Antibody Fv variants against the VapC45 PIN-like domain-containing protein

The target was the VapC45 PIN-like domain-containing protein from Microbacterium, whose residues appear without a prefix: MTDPRFFVDRSLGGKVIARLLRADGWDIVTMREFYGRAGDRMNDVPWITEQARLGHAILSCDGMILSNPLERAAISDYAARAFVLPTSQMTGPEQAARFIRHRAAIHDRATADSPAGFVVYESRLSRVLP

The starting design was an Fv, its heavy (HC) and light (LC) chains each numbered sequentially: VH: QVQLQESGPGLVKPSETLSLTCAVSGYSISGFGMLGWIRQPPGKGLEWIGSIFSGGITSYNPSLKSRVTISVDTSKNQFSLKLSSVTAADTAVYYCAGEERRSFDLDNWGQGTLVTVSS VL: QSVLTQPPSVSAAPGQKVTISCSGSSSNIGLSRVSWYQQLPGTAPKKLIYDNKKRPSGIPDRFSGSKSGTSATLGITGLQTGDEADYYCGTYGPLFKWVFGGGTKLEIK

The predicted pose of the binder on its target:
Amino acid sequence: MTDPRFFVDRSLGGKVIARLLRADGWDIVTMREFYGRAGDRMNDVPWITEQARLGHAILSCDGMILSNPLERAAISDYAARAFVLPTSQMTGPEQAARFIRHRAAIHDRATADSPAGFVVYESRLSRVLP
Amino acid sequence: QVQLQESGPGLVKPSETLSLTCAVSGYSISGFGMLGWIRQPPGKGLEWIGSIFSGGITSYNPSLKSRVTISVDTSKNQFSLKLSSVTAADTAVYYCAGEERRSFDLDNWGQGTLVTVSS
Amino acid sequence: QSVLTQPPSVSAAPGQKVTISCSGSSSNIGLSRVSWYQQLPGTAPKKLIYDNKKRPSGIPDRFSGSKSGTSATLGITGLQTGDEADYYCGTYGPLFKWVFGGGTKLEIK
Repeated sequence: MTDPRFFVDRSLGGKVIARLLRADGWDIVTMREFYGRAGDRMNDVPWITEQARLGHAILSCDGMILSNPLERAAISDYAARAFVLPTSQMTGPEQAARFIRHRAAIHDRATADSPAGFVVYESRLSRVLP
Repeated sequence: QVQLQESGPGLVKPSETLSLTCAVSGYSISGFGMLGWIRQPPGKGLEWIGSIFSGGITSYNPSLKSRVTISVDTSKNQFSLKLSSVTAADTAVYYCAGEERRSFDLDNWGQGTLVTVSS
Repeated sequence: QSVLTQPPSVSAAPGQKVTISCSGSSSNIGLSRVSWYQQLPGTAPKKLIYDNKKRPSGIPDRFSGSKSGTSATLGITGLQTGDEADYYCGTYGPLFKWVFGGGTKLEIK
């Protein structure tokens, strides 16, 4: 079974979260690694669309990607699997610990062939898309 | 059966705009995740011109991008290419193509139409 | 100049096998799914392989694809004279940029 690759969007803590997740064995690509400086100003729909088409799951702390109509449509149309923290107020180590706490569930959901959006709470994944 | 068919003038004068239409039959154009144009100069390889995705995202070959416009008319089940300021180097067979949602490749191709740029 | 490098030509006798390479980079093949297209003389390209190794309905299993790192390979076994064609690899790079290889002419001798 091939492990999924996770795209870390720019809302998350950059190099710190990537380093910590890679140390835990996750296959990670960050916004900056993929897009360089072009990613700094990129609207959400284009990168959601592209990462979904590449088969990458999405890690974020920007809840708007699950609530805005155009971002939701991109998730649905291209079968994105998105995992979003419930707050932007976490440090990089706190973000990584939260994802690692749900490692098995996130990896399982990330391999699905259907679109999905989850909020990653301390003790559970809550599906909010579809 | 899904079919894509290019149409437009086969002869275009230098400095003018090359304009092509791709008609889609047997399938709703809104069912494609991506619609694209590819060209092939006589005796040469394939060159991607540009694509348009669901939601209106466009991407164009950097060597052509200032001259390219791709647009979709869902009411006519068609999409189009405009390539401005053409020269003899734009002489090629032009193909339209479509990618069904979640297929991740160019699934359906038109038959191609030769466009010659000549005085 | 193509971003994806293919040999300009390959040749083999009927019944033999060939491989056609497609060399890219970490920014295209290394990140994305590879497709292969067959273009018979005077015709439009036809999808031969997608998603690195999958065959569309109607493509015989003597056509195979694989991907490793930043390279992809098309394999053709049991060569027939009707396989004489141009073969192109294609993939996406960042920012929705599609790219084709330069093409490989297969000659059956």

All structures and binding outcomes described here were predicted, not measured.

1. The first candidate combined HC F53L in CDR-H2 with LC Y92V in CDR-L3. Both original rings lay against target R53, and the tyrosine also hydrogen-bonded to it. The prediction for the pair: a worse binder. No reliable pose emerged, so the loss of aromatic packing around R53 was only a possible explanation, and neither change could be blamed alone. The starting design was retained.

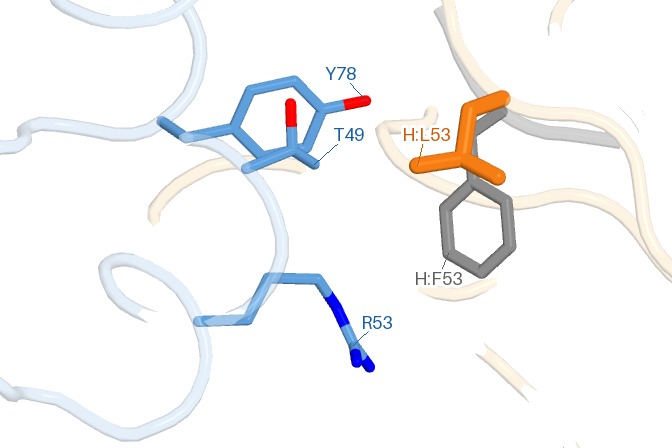
HC F53L with target T49, R53 and Y78, showing the old side chain in gray, the new one in orange and target residues in blue. In every panel, a dashed line is a polar contact in that particular model; only those that persist from model to model count as bonds in the text.

2. HC G33I replaced a CDR-H1 glycine whose backbone hydrogen-bonded to Y78. With this change applied, predicted binding was reduced, and the glycine was kept. The candidate could not be placed on the target with confidence. A branched side chain may not have fitted where the backbone approached Y78 so closely.

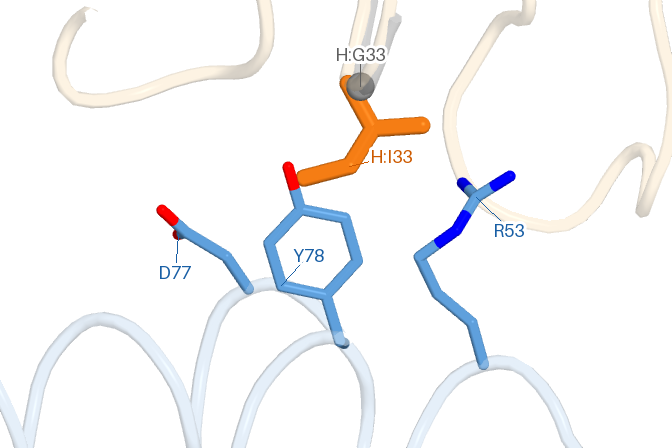
HC G33I, laid onto the earlier design's pose, with target R53, D77 and Y78.

3. LC P94K exchanged a CDR-L3 proline that rested against F34. The change could be regarded as an upgrade to predicted binding, and it was carried forward. The lysine still lay against F34 and added a hydrogen bond to its backbone. Its long aliphatic stem probably took over the proline's packing while supplying a donor that proline lacked.

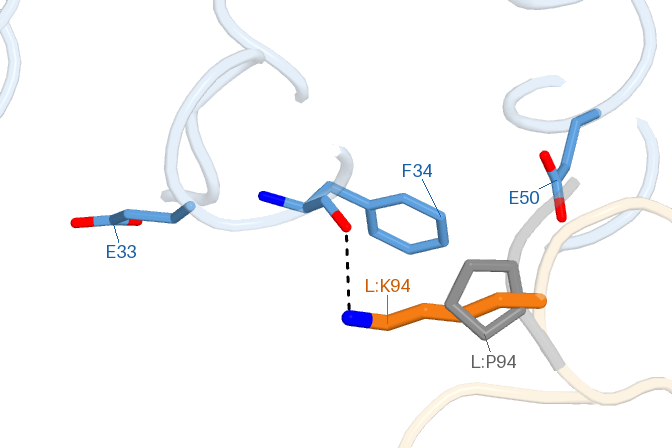
LC P94K with target E33, F34 and E50.

4. HC S54N altered a CDR-H2 serine that contacted Y78 through packing and a backbone hydrogen bond. In our computational screen, it was predicted to strengthen binding and was adopted. Asparagine preserved these contacts and also hydrogen-bonded to D77, suggesting that the longer amide reached an acidic group beyond the serine's range.

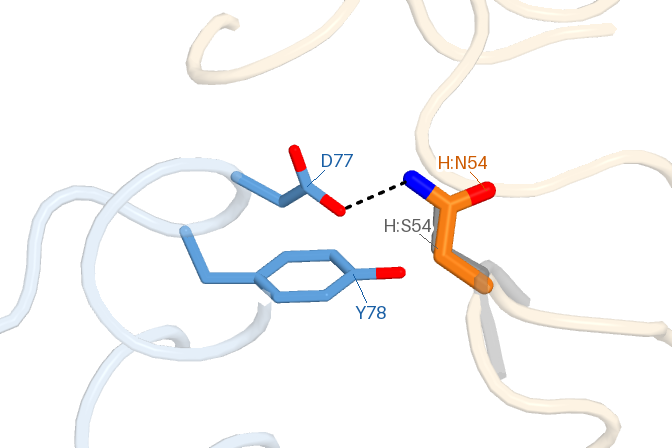
HC S54N with target D77 and Y78.

5. This candidate combined HC N54L, HC R101K, LC L31E and LC Y92I. HC N54 had hydrogen-bonded to D77 and Y78, and HC R101 in CDR-H3 had formed a salt bridge with D77. LC L31 in CDR-L1 had touched F34 and L54, while LC Y92 had engaged R53. The computed result: a far worse binder, which was discarded. HC K101 kept the salt bridge, but HC L54 touched only A74, LC E31 only F34, and LC I92 scarcely reached R53. In CDR-H2, HC F53 also lost R53 and HC I57 lost T49. The missing hydrogen bonds and packing probably mattered, although the changes could not be judged separately.

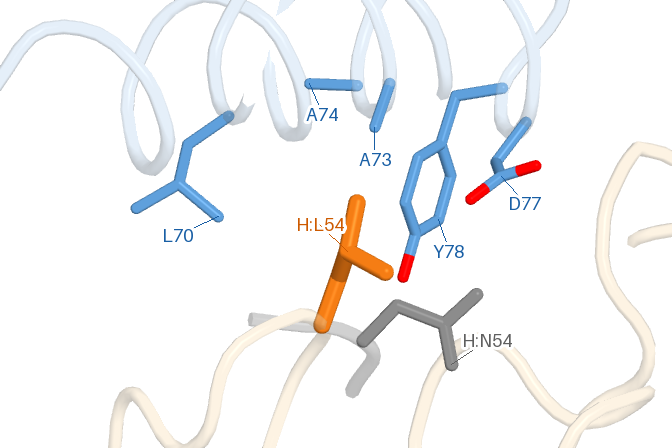
HC N54L with target L70, A73, A74, D77 and Y78.

6. HC F53I was made alone, replacing the CDR-H2 ring that lay against R53. With isoleucine in place, binding was expected to be reduced, so phenylalanine stayed. The new residue found no lasting contact, the bond from HC N54 to D77 disappeared, and HC I57 left V45 and T49. The flat ring apparently both covered the arginine and helped to seat its loop.

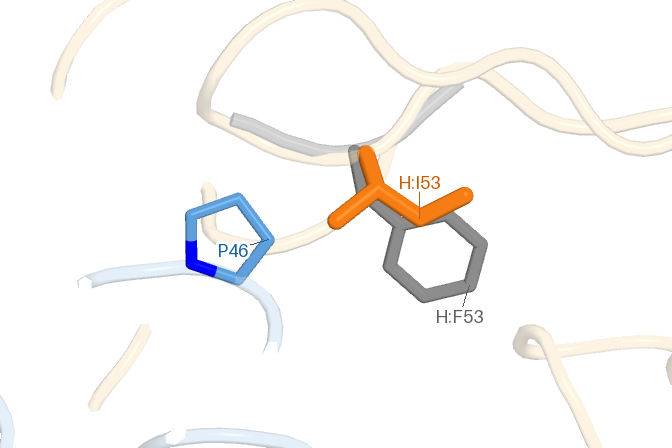
HC F53I, with the old binder laid onto the new pose and target P46 drawn.

7. HC R101K was next tried by itself, at the CDR-H3 arginine that lay against D77 and formed a salt bridge with it. It amounted to a modelled upgrade to binding and entered the best design so far. Lysine kept the same contacts, so local chemistry did not explain the gain. Elsewhere, backbone hydrogen bonds formed from LC G30 to R5 and from LC L31 to H56, and LC R33 met G55, while HC I57 lost V45 and LC F96 lost P46. The shorter cation may have let CDR-L1 settle closer.

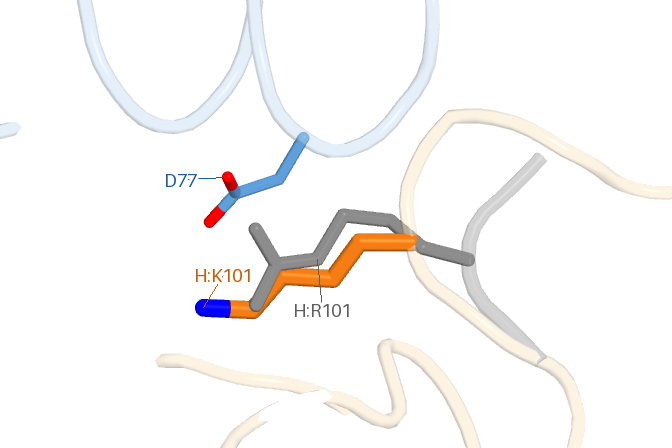
HC R101K with target D77.

8. HC F53I was repeated in this new background, where the phenylalanine touched both R53 and Y78. The screen predicted that it would weaken binding, and it was set aside. Isoleucine merely grazed T49 and Y78, and contacts were lost between HC I57 and T49, HC R102 and S76, and LC G30 and R5. Hydrophobicity without the ring again appeared insufficient.

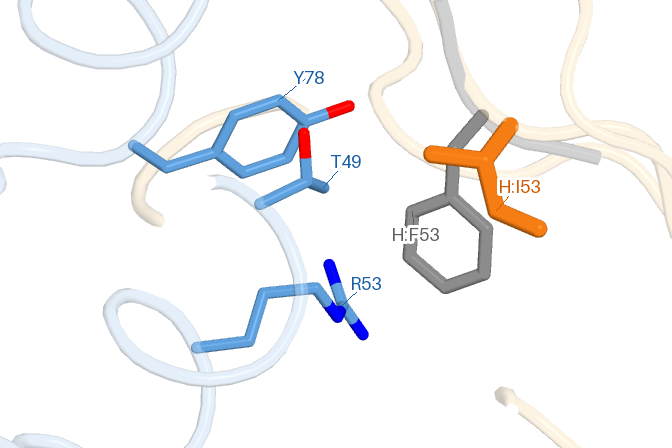
HC F53I with target T49, R53 and Y78.

9. LC F96Y added a hydroxyl to a CDR-L3 residue that rested on T49 and E50 and made a backbone hydrogen bond to E50. The prediction: a far worse binder, leaving the best design so far unchanged. Tyrosine retained the E50 contacts and hydrogen-bonded to T49 and the backbone of P46. HC M34 and HC F104 gained packing with R53, while HC R102 lost its hydrogen bond to S76. These contacts did not readily explain so large a decline, though burying a hydroxyl may have cost more than its bonds repaid.

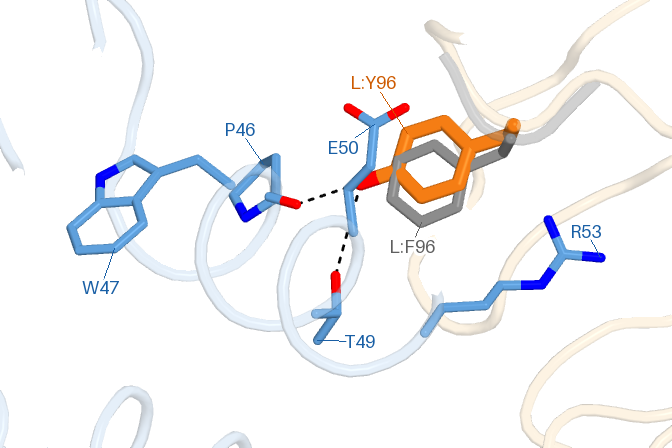
LC F96Y with target P46, W47, T49, E50 and R53.

10. LC L31S replaced the CDR-L1 leucine that lay against F34 and L54 and made a backbone hydrogen bond to H56. With this change applied, predicted binding was greatly reduced, and leucine was retained. Serine made only glancing contact with R5, L54 and H56. It was probably too small and polar to hold the loop against this hydrophobic patch.

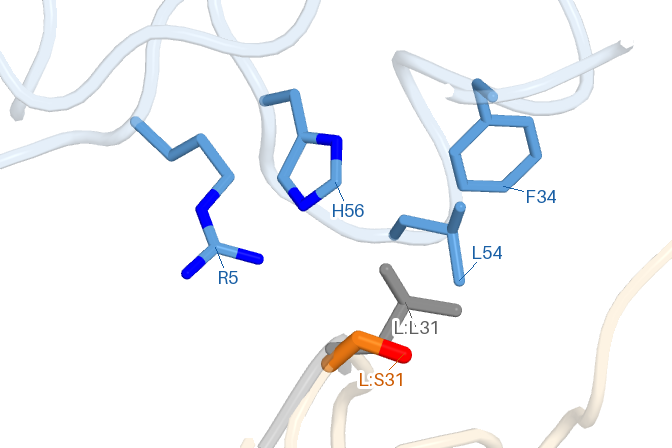
LC L31S with target R5, F34, L54 and H56.

11. HC E100M in CDR-H3 was paired with LC W98E in CDR-L3, neither original residue having had a persistent target contact. Together they represented an upgrade to computed binding, and both were kept. LC E98 formed a salt bridge with R53, whereas HC M100 stayed unengaged. LC R33 gained a hydrogen bond to the R53 backbone, and HC I57 lost T49. The new charge pairing was a plausible cause, but an indirect contribution from the methionine could not be excluded.

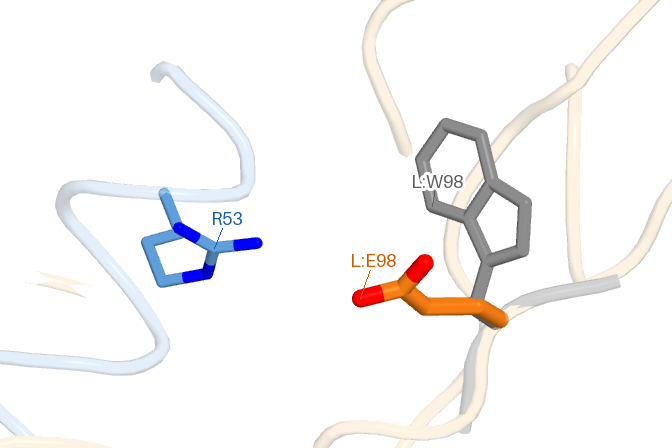
LC W98E with target R53.

12. This candidate carried HC F104Y, LC L31P, LC R33K and LC K53N. HC F104 in CDR-H3 had lain against Y78 and A79. In CDR-L1, LC L31 had engaged F34, L54 and H56, and LC R33 had bonded to the backbones of A52 and R53. LC K53 in CDR-L2 had only brushed M1. In our screen, the set was predicted to weaken binding and was dropped. HC Y104 and LC N53 held no stable contact, LC P31 barely reached the leucine's partners, and LC K33 simply rested on L54. HC I57 and LC Y92 gained packing, but HC R102 and LC G30 lost backbone hydrogen bonds. Disturbance of CDR-L1 may have contributed, although no change was isolated.

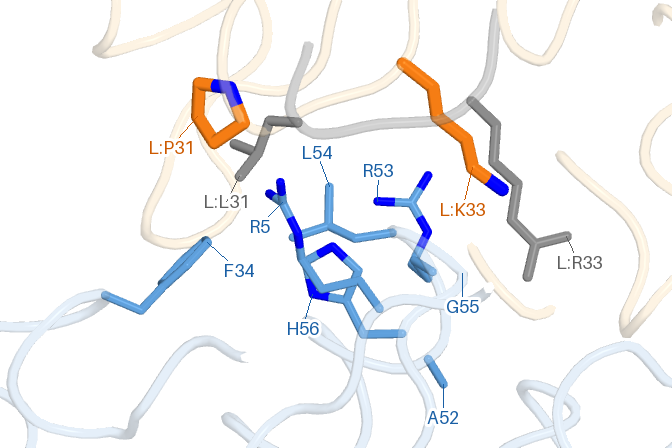
LC R33K and LC L31P with target R5, F34, A52, R53, L54, G55 and H56.

13. HC L106I altered a CDR-H3 leucine with no sustained target contact. The modelled outcome: essentially no change in binding, and leucine remained. Isoleucine likewise stayed clear of the target, although LC L31 lost its packing with L54. Exchanging similar side chains outside the contact surface probably mattered little.

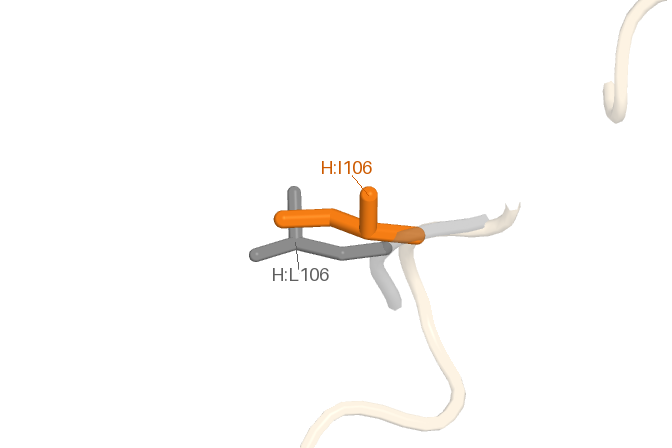
HC L106I, with no target residue near enough to be drawn.

14. HC E99Q was combined with LC K53N, LC G93E and LC L95S. HC E99 in CDR-H3 had formed a salt bridge with R53, and LC K53 had skimmed M1. In CDR-L3, LC G93 had lightly touched E50 and L54, while LC L95 had lain against Y35 and made a backbone hydrogen bond to E50. With these changes applied, binding was expected to be enhanced, and all were adopted. HC Q99 hydrogen-bonded to R53, LC N53 had no stable partner, LC E93 remained marginal, and LC S95 kept only the backbone bond. Framework residue LC Y50 gained a hydrogen bond to D113, but LC F96 lost its backbone bond to E50 and LC E98 its salt bridge. The contacts did not clearly account for the improvement, and no single change could be credited.

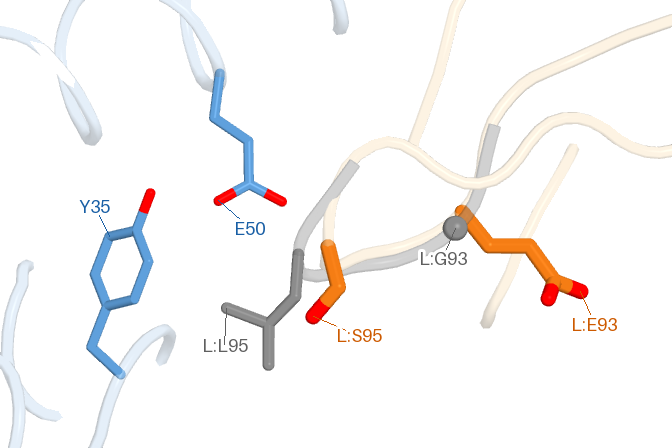
LC L95S and LC G93E with target Y35 and E50.

Candidate 14 was the best overall, with a confidently modelled interface and far better predicted binding than the starting design. It carried HC S54N, HC E99Q, HC E100M and HC R101K, together with LC K53N, LC G93E, LC P94K, LC L95S and LC W98E.

Its sequence was: VH: QVQLQESGPGLVKPSETLSLTCAVSGYSISGFGMLGWIRQPPGKGLEWIGSIFNGGITSYNPSLKSRVTISVDTSKNQFSLKLSSVTAADTAVYYCAGQMKRSFDLDNWGQGTLVTVSS VL: QSVLTQPPSVSAAPGQKVTISCSGSSSNIGLSRVSWYQQLPGTAPKKLIYDNNKRPSGIPDRFSGSKSGTSATLGITGLQTGDEADYYCGTYEKSFKEVFGGGTKLEIK

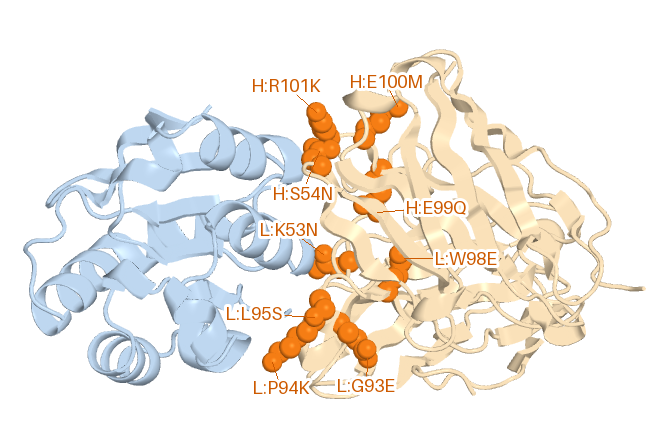
The whole final complex, with the target in pale blue, the binder in pale orange and side chains that differ from the start as orange spheres.

The predictions favored a binder that surrounded target R53 with aromatic rings at HC 53 and LC 92 and a polar partner at HC 99, which did not have to be charged. Along S76 to A79, they favored glycine at HC 33, asparagine at HC 54 and lysine at HC 101, supported by HC R102 and HC F104. On the light chain, they favored leucine at LC 31 against L54, lysine at LC 94 for the backbone of F34, and phenylalanine at LC 96 against T49 and E50. LC R33 bonded to the target backbone, while LC Y50 and LC K54 extended the interface to D113.

The predictions disfavored aliphatic replacements for the rings around R53, bulk at HC 33, a small polar residue at LC 31 and a hydroxyl on LC F96. Added hydrogen bonds were favored where existing packing survived, as at HC 54 and LC 94, but did not by themselves ensure better predicted binding.